A minibinder against peptidase inhibitor family I36 from Streptomyces aurantiacus

The starting design was a helical minibinder of 71 residues that rested its second, third and fourth helices against a patch of loops and strands on the target, a family I36 peptidase inhibitor from Streptomyces aurantiacus. All structures and binding effects described here came from computation rather than experiment.

Target sequence, possibly one domain of the protein: MAAALGAAAVATASAPAAADVSAKFWDTKCNFGRACVYKLHGPEGRNWWNIEHCGYTPLNDYFTHAKAHGNSFRVYYNDNPNQWDYVAAGTDRPIGQGGDRASGVTVYC

Starting design: LRRLRPGEPVDRDELRAALRRVRAGTASREVVAYLVDAANNMDSDDFYRELDRAGVLVSGLNALARRLGPV

The two are predicted to dock like this:
């Protein structure tokens, strides 16, 4: 009984915070040291998702290009570990495999 | 010593000298900080060509910057 009140109060901010964290990675460019996936629409088409952390970062969006302004990384699609694009360090290239949903990236540090 | 302000032009001779220090394993934190500034101030394709010319991998430079830490 007390646990229910505590849980509600402390909140389980995890779901809203996760959405907020995802939105905060958007930038107008790919900064040095970042693994980036991006779109070409307007500000949206030049919208850069900058990833600084090594290892896996989940995604849930569509991107047409990727830039490895630091480390190499792999973009995964449709929550399928066998469907991916590899992005070599220092490259800027098309990705997206026919419009598939990007479900995550793994940055190799 | 050689920190660049945002938008400040990158002198190619200075860039190339800094990359030689990285290639030789003698780059200080200040040299690496200059290179990060340069990477953010110039066209990336030009920067990558200069790295390639010097035999420096961008991932290696990033690893060095992480290891040495900020100035």
């Amino acid at each position: 009984m007390a646990a229910a009140l505590g849980a509600a109060a402390v909140a389980t901010a995890s779901a809203p915070a996760a959405a907020d964290v995802s939105a905060k990675f958007w930038d107008t460019k790919c900064n040095f040291g970042r693994a980036c996936v991006y779109k070409l629409h307007g500000p949206e088409g030049r919208n850069w998702w900058n990833i600084e952390h090594c290892g896996y970062t989940p995604l849930n969006d569509y991107f047409t290009h990727a830039k490895a302004h630091g480390n190499s990384f792999r973009v995964y699609y449709n929550d399928n570990p066998n469907q991916w694009d590899y992005v070599a360090a220092g490259t800027d290239r098309p990705i997206g495999q026919g419009g598939d949903r990007a479900s995550g990236v793994t940055v190799y540090c | 010593l050689r920190r660049l302000r945002p938008g400040e032009p990158v002198d190619r001779d200075e860039l190339r000298a800094a990359l030689r220090r990285v290639r030789a394993g003698t780059a200080s934190r200040e040299v690496v900080a200059y290179l990060v500034d340069a990477a953010n101030n110039m066209d990336s394709d030009d920067f990558y060509r200069e790295l390639d010319r010097a035999g420096v991998l961008v991932s290696g430079l990033n690893a060095l910057a992480r290891r040495l830490g900020p100035v």

The binder gathered around F32, an aromatic residue in a target loop. V36 and A39 from helix 2, F47 from helix 3, and V58, L61 and N62 from helix 4 all lay against it, while binder N40 hydrogen-bonded to its backbone. On helix 3, S44 and Y48 formed hydrogen bonds with target K67 and H69, respectively. On helix 4, N62 bonded to target N71, and R66 to the backbone of target E52. Every mutation below was in the binder, and each mutant was made from and compared with the working design, meaning the best one up to that point.

1. The mutant S44D, R49L came out behind the starting design in the prediction. S44 had hydrogen-bonded to target K67, while R49, also on helix 3, had no lasting contact with the target. An aspartate near a lysine might have formed a salt bridge, but the mutant could not be placed reliably on the target. Stripping water from the new charge may have cost too much, or losing the arginine may have affected the binder itself.

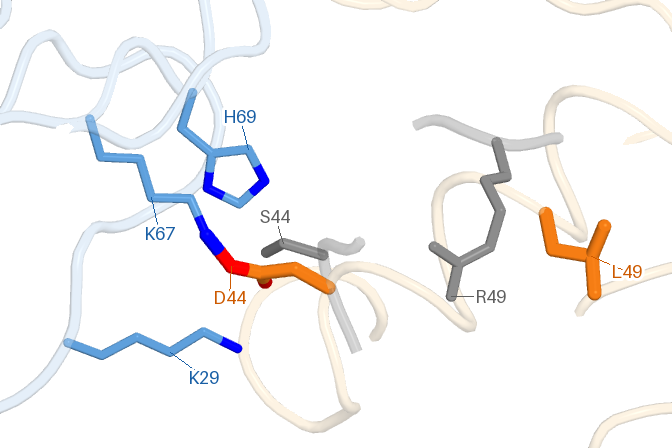
S44D and R49L are shown with target K29, K67 and H69, with old side chains in gray, new ones in orange and target residues in blue. Throughout, dashed lines are the polar contacts of just the one model drawn; only those that persist from model to model count as bonds in the text.

2. Combining N40I, F47D and V58F was computed to be unfavorable. All three original residues had engaged target F32, and no dependable binding mode remained without them. Isoleucine could not supply the side-chain hydrogen bond of N40, aspartate put a charge where F47 had offered a nonpolar ring, and phenylalanine needed more room than V58. Any of these could have spoiled the fit.

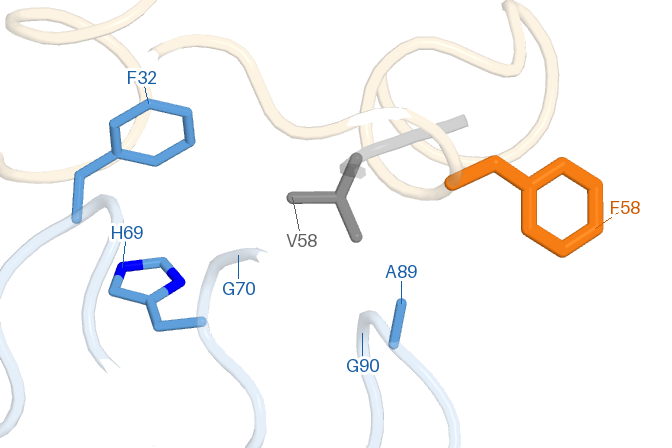
V58F is overlaid on the working design's pose, with target F32, G70 and A89.

3. With V36Y and N62K, the binder was less likely to bind, by the model. V36 and N62 had touched target F32 from different helices, and N62 had also met target G70 and N71. The mutant's position was uncertain, but a bulky tyrosine and a long, charged lysine may have been hard to accommodate so close to the target's ring.

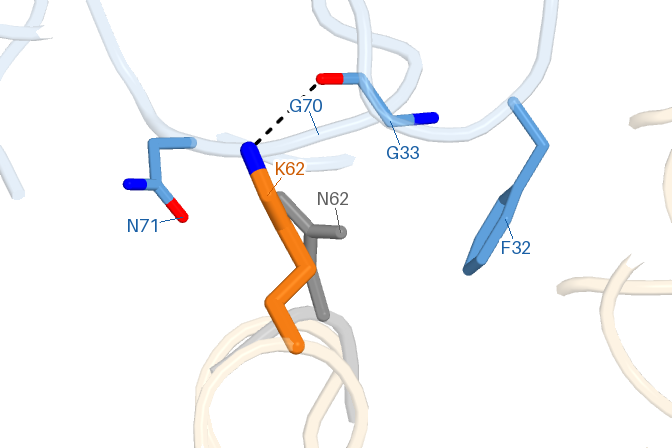
N62K is shown beside target F32, G33, G70 and N71.

4. The helix 4 mutations V58Q, S59W and R66F together fell behind in the prediction. V58 had sat against target F32 and A89, S59 had only grazed target G70, N71 and A89, and R66 had bonded to the target backbone. No clear arrangement emerged for the mutant. Plausible costs included a polar amide at a nonpolar contact, a large indole with little room, and the loss of arginine's hydrogen-bond donors.

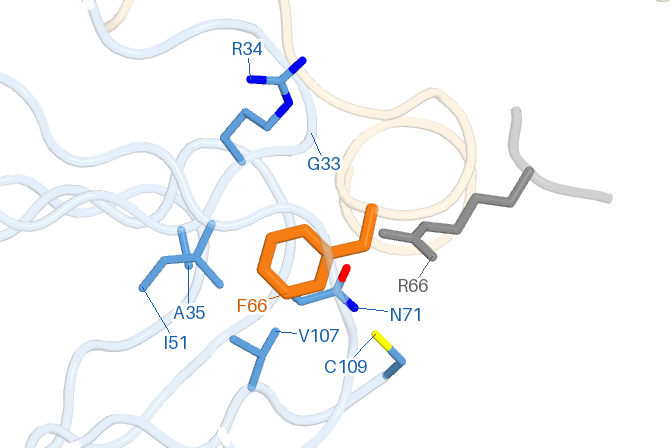
R66F is superimposed on the working design's pose, near target R34, N71 and C109.

5. Pairing S44D with V58T was also computed to be unfavorable. Threonine has nearly the shape of valine, but it would have brought a hydroxyl to the nonpolar contact with target F32 and A89. The new contacts could not be established, and because S44D again altered the partner of target K67, the loss could not be assigned to the threonine alone.

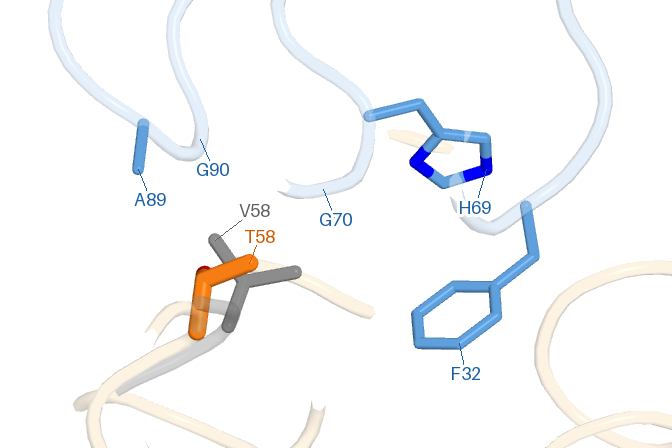
V58T is placed on the working design's pose, with target F32, H69 and A89.

6. The mutant V36L, N40T, V58T was less likely to bind, according to the model. These fairly conservative changes all bordered target F32: leucine added bulk, threonine at 40 shortened the reach toward the target backbone, and threonine at 58 added polarity. The lack of a trustworthy placement suggested that this pocket was sensitive to modest changes, at least in combination.

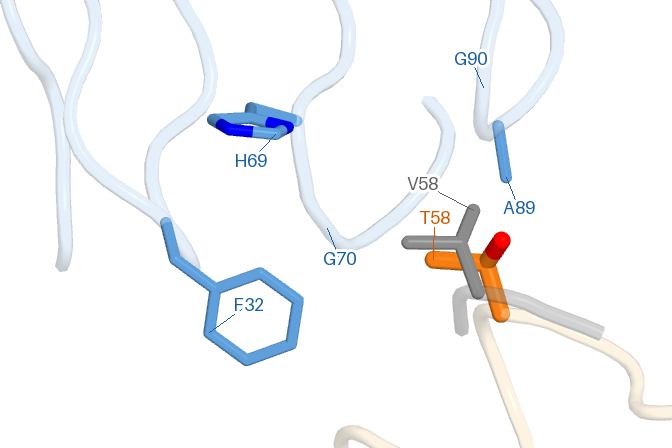
V58T is overlaid on the working design's pose, among target F32, G70, A89 and G90.

7. Y48E with N62S came out behind in the prediction, leaving the starting sequence as the working design. Y48 had lain against target H69 and G90 as well as bonding to the histidine, and N62 had bonded to target N71. Where the new side chains sat was unresolved. Glutamate probably made a poor substitute for a flat aromatic surface, though the serine's share was unknown.

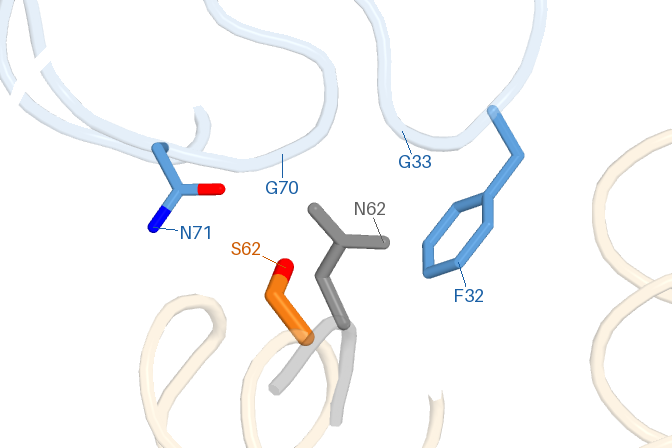
N62S is drawn on the working design's pose, with target F32, G70 and N71.

8. The mutant Y48W, S59A, N62A came out far ahead in the prediction and became the working design. W48 gave up the tyrosine's hydrogen bond to target H69 but kept contact with H69 and G90 and extended onto target K67 and T91. The broader indole appeared to suit this stretch of strand and loop. A59 brushed the same residues as the serine had, while A62 stayed against target F32 and let go of G70 and N71. Alanine also favors helices, so both replacements may have steadied helix 4. Elsewhere, binder N40 gained a backbone hydrogen bond to target K29, and binder R66 now leaned on target C109. Better packing plausibly outweighed the lost hydrogen bonds, but the gain belonged to the three mutations as a set.

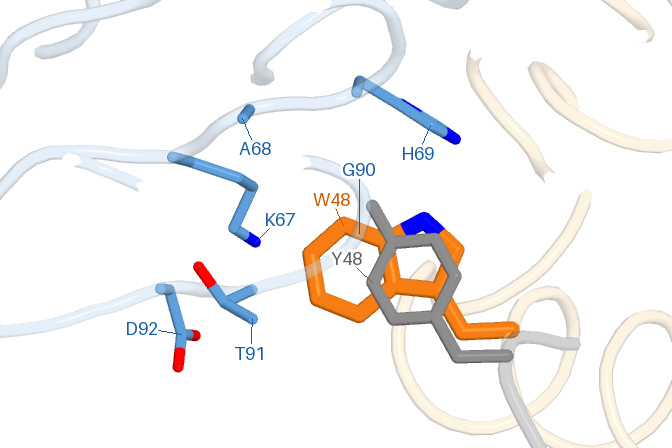
Y48W is shown with target K67, H69, G90 and T91.

9. Adding S44E, L61F and R66V to the new working design was computed to be strongly unfavorable. S44 had bonded to target K67, L61 had lined the pocket for target F32, and R66 had reached target C109. The mutant had no well-defined position. An acid at 44 again accompanied a loss, although crowding by phenylalanine or the short reach and weak helix preference of valine could also have been responsible.

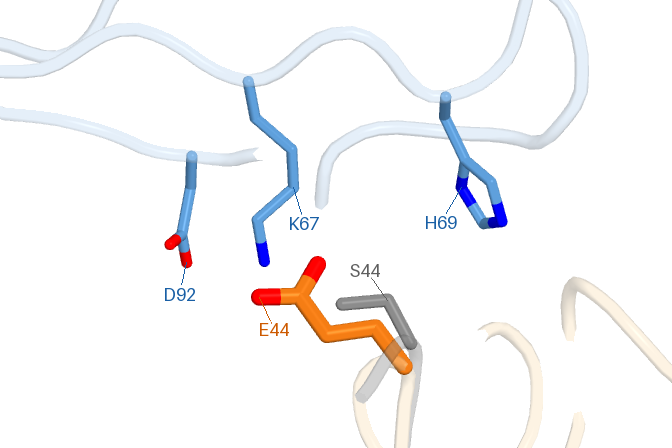
S44E is superimposed on the working design's pose, beside target K67, H69 and D92.

10. N40D with V71I made the binder much less likely to bind, by the model. Binder V71, at the end of the chain, had no persistent target contact, whereas N40 had bonded to target K29 and the backbone of F32. Aspartate keeps the shape of asparagine but trades its side-chain hydrogen-bond donor for a negative charge. That made N40D the likelier cause, though there was no reliable complex to confirm it.

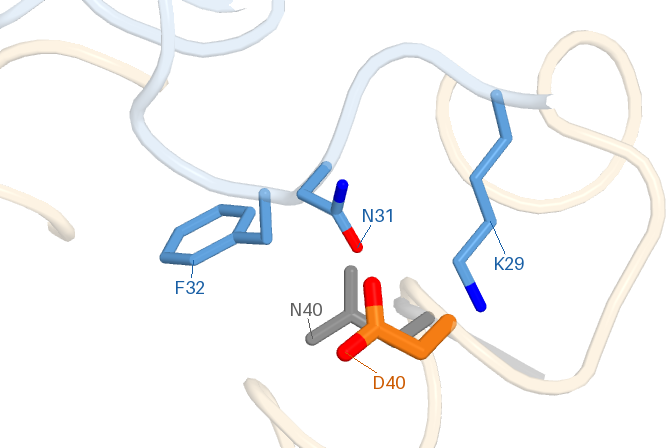
N40D is laid over the working design's pose, with target K29, N31 and F32.

11. The combination S44A, F47K, A59V fell far behind in the prediction. Alanine removed the hydroxyl that had bonded to target K67, lysine replaced an aromatic neighbor of target F32 with a charged chain, and valine added branching near target G70, N71 and A89. The binder's placement became uncertain. As with F47D, a charge in the nonpolar pocket was a reasonable suspect, but neither mutation was tested alone.

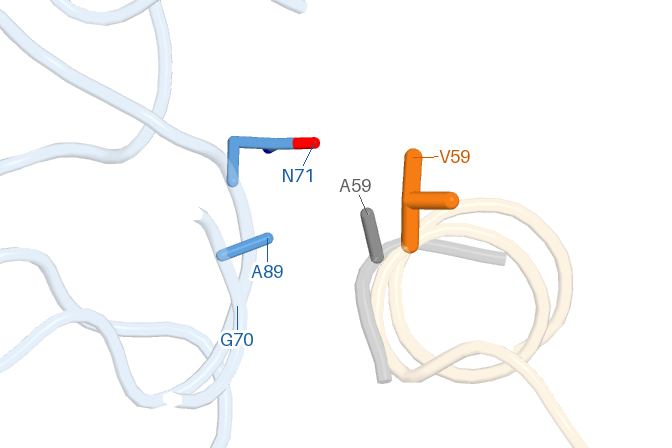
A59V is placed on the working design's pose, next to target G70, N71 and A89.

12. A39W, W48D and A62Q were together computed to be highly unfavorable. Both alanines had fitted against target F32, and their larger replacements may have taken up the space its ring needed. Aspartate, meanwhile, could hardly have covered the surface that W48 had spanned across target K67, H69, G90 and T91. No convincing binding mode was found.

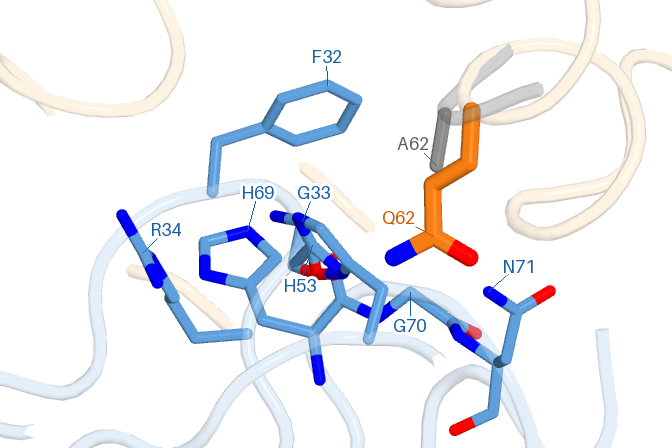
A62Q is overlaid on the working design's pose, near target F32, G33, G70 and N71.

13. By the model, the mutant D45N, A62R, R66K was far less likely to bind. D45 on helix 3 had sat near target D92, so neutralizing it might have eased a repulsion. Any such benefit was outweighed, perhaps because arginine was too large for the alanine's place beside target F32, or because lysine did not reproduce the contact of R66 with target C109. The mutant's geometry was too uncertain to distinguish these possibilities.

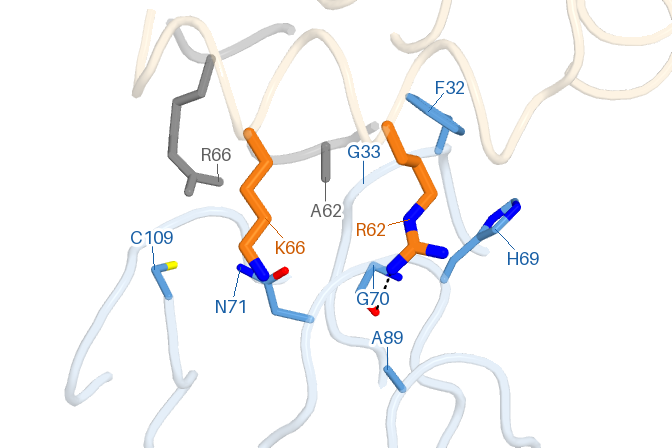
A62R and R66K are shown with target F32, G70, N71 and C109.

14. D46E with V71I came out ahead in the prediction, and both mutations joined the working design. Neither binder position, 46 on helix 3 or 71 at the chain's end, held a consistent contact with the target before or after, so the contacts did not explain the gain. Glutamate's greater preference for helices may have helped indirectly. The presence of V71I here also strengthened the case against N40D in mutant 10.

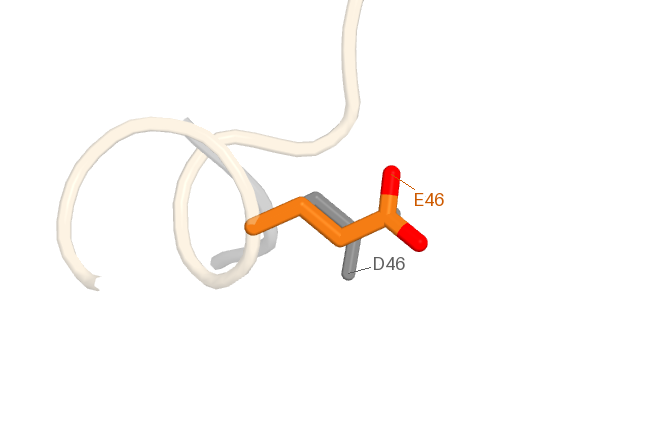
D46E is shown with no target residue near enough to be drawn.

15. The pair A39M and V58Q was computed to be markedly unfavorable. In the working design, A39 touched target F32, and V58 lay against target G70 and A89. The mutant could not be positioned with confidence. Methionine may have overfilled the space at 39, as suspected for tryptophan, while glutamine again replaced a compact nonpolar contact with a longer, polar side chain.

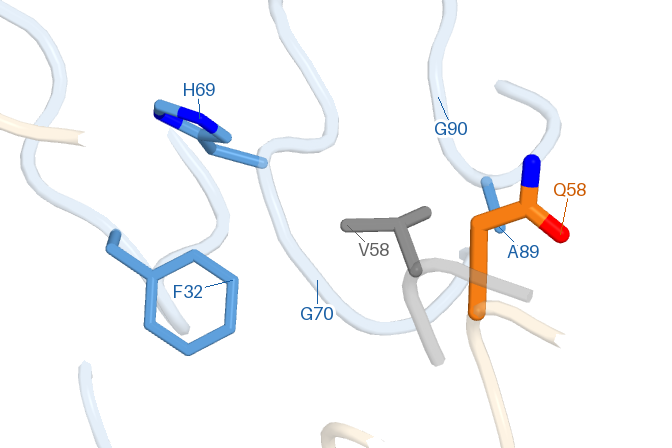
V58Q is drawn on the working design's pose, with target F32, G70 and A89.

16. The mutant N40D, W48E, L57E came out far behind in the prediction. L57, in a binder loop, had no regular contact with the target, but the other mutations removed the amide beside the backbone of target F32 and the indole lying over target H69 and G90. No reliable complex resulted. The loss agreed with every earlier mutant that had put an acid at 40 or 48, without separating their effects.

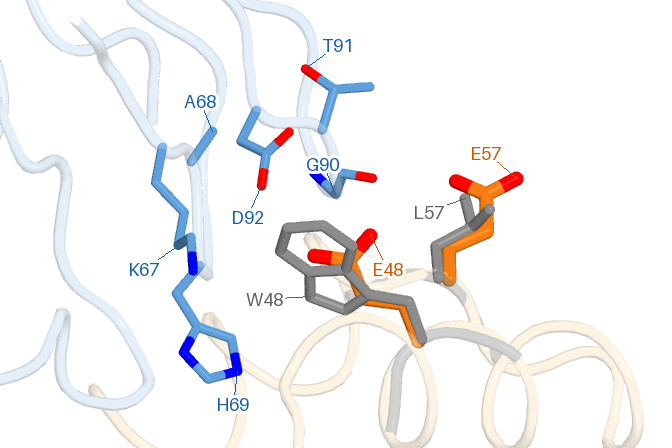
W48E and L57E are superimposed on the working design's pose, with target K67, H69, G90 and D92.

The best design overall was mutant 14, which carried D46E, Y48W, S59A, N62A and V71I. It came out far ahead of the starting design in the prediction, and its interface was modelled with confidence.

Final design: LRRLRPGEPVDRDELRAALRRVRAGTASREVVAYLVDAANNMDSDEFWRELDRAGVLVAGLAALARRLGPI

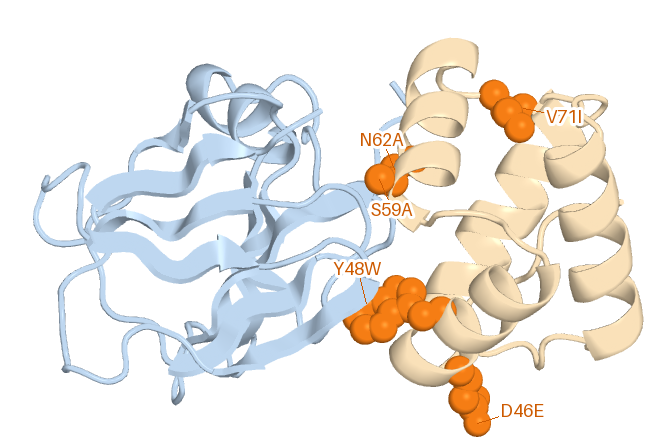
The whole final complex is shown with the target in pale blue, the binder in pale orange and the side chains that differ from the start as orange spheres.

The predictions favored a binder that enclosed target F32 in a close, nonpolar pocket, with V36, F47 and L61 providing hydrophobic surface and small alanines at 39 and 62 leaving room for the ring. Beside that pocket, they favored a broad aromatic at 48, where tryptophan covered target K67, H69, G90 and T91. Neutral polar residues held the edges, with N40 bonding to target K29 and the F32 backbone, and S44 to target K67. Along helix 4, compact V58 met target G70 and A89, A59 rested on target N71, and R66 lay against target C54 and C109 while bonding to N71.

The predictions went against mutants with acids at binder positions 40, 44 or 48, either charge at 47, larger residues at 36, 39 or 61, long side chains at 62, or polar or bulky replacements for V58. Because every mutant combined mutations, these were patterns rather than isolated effects. On the whole, the predictions favored snug nonpolar packing and neutral hydrogen bonds over added charge at this interface.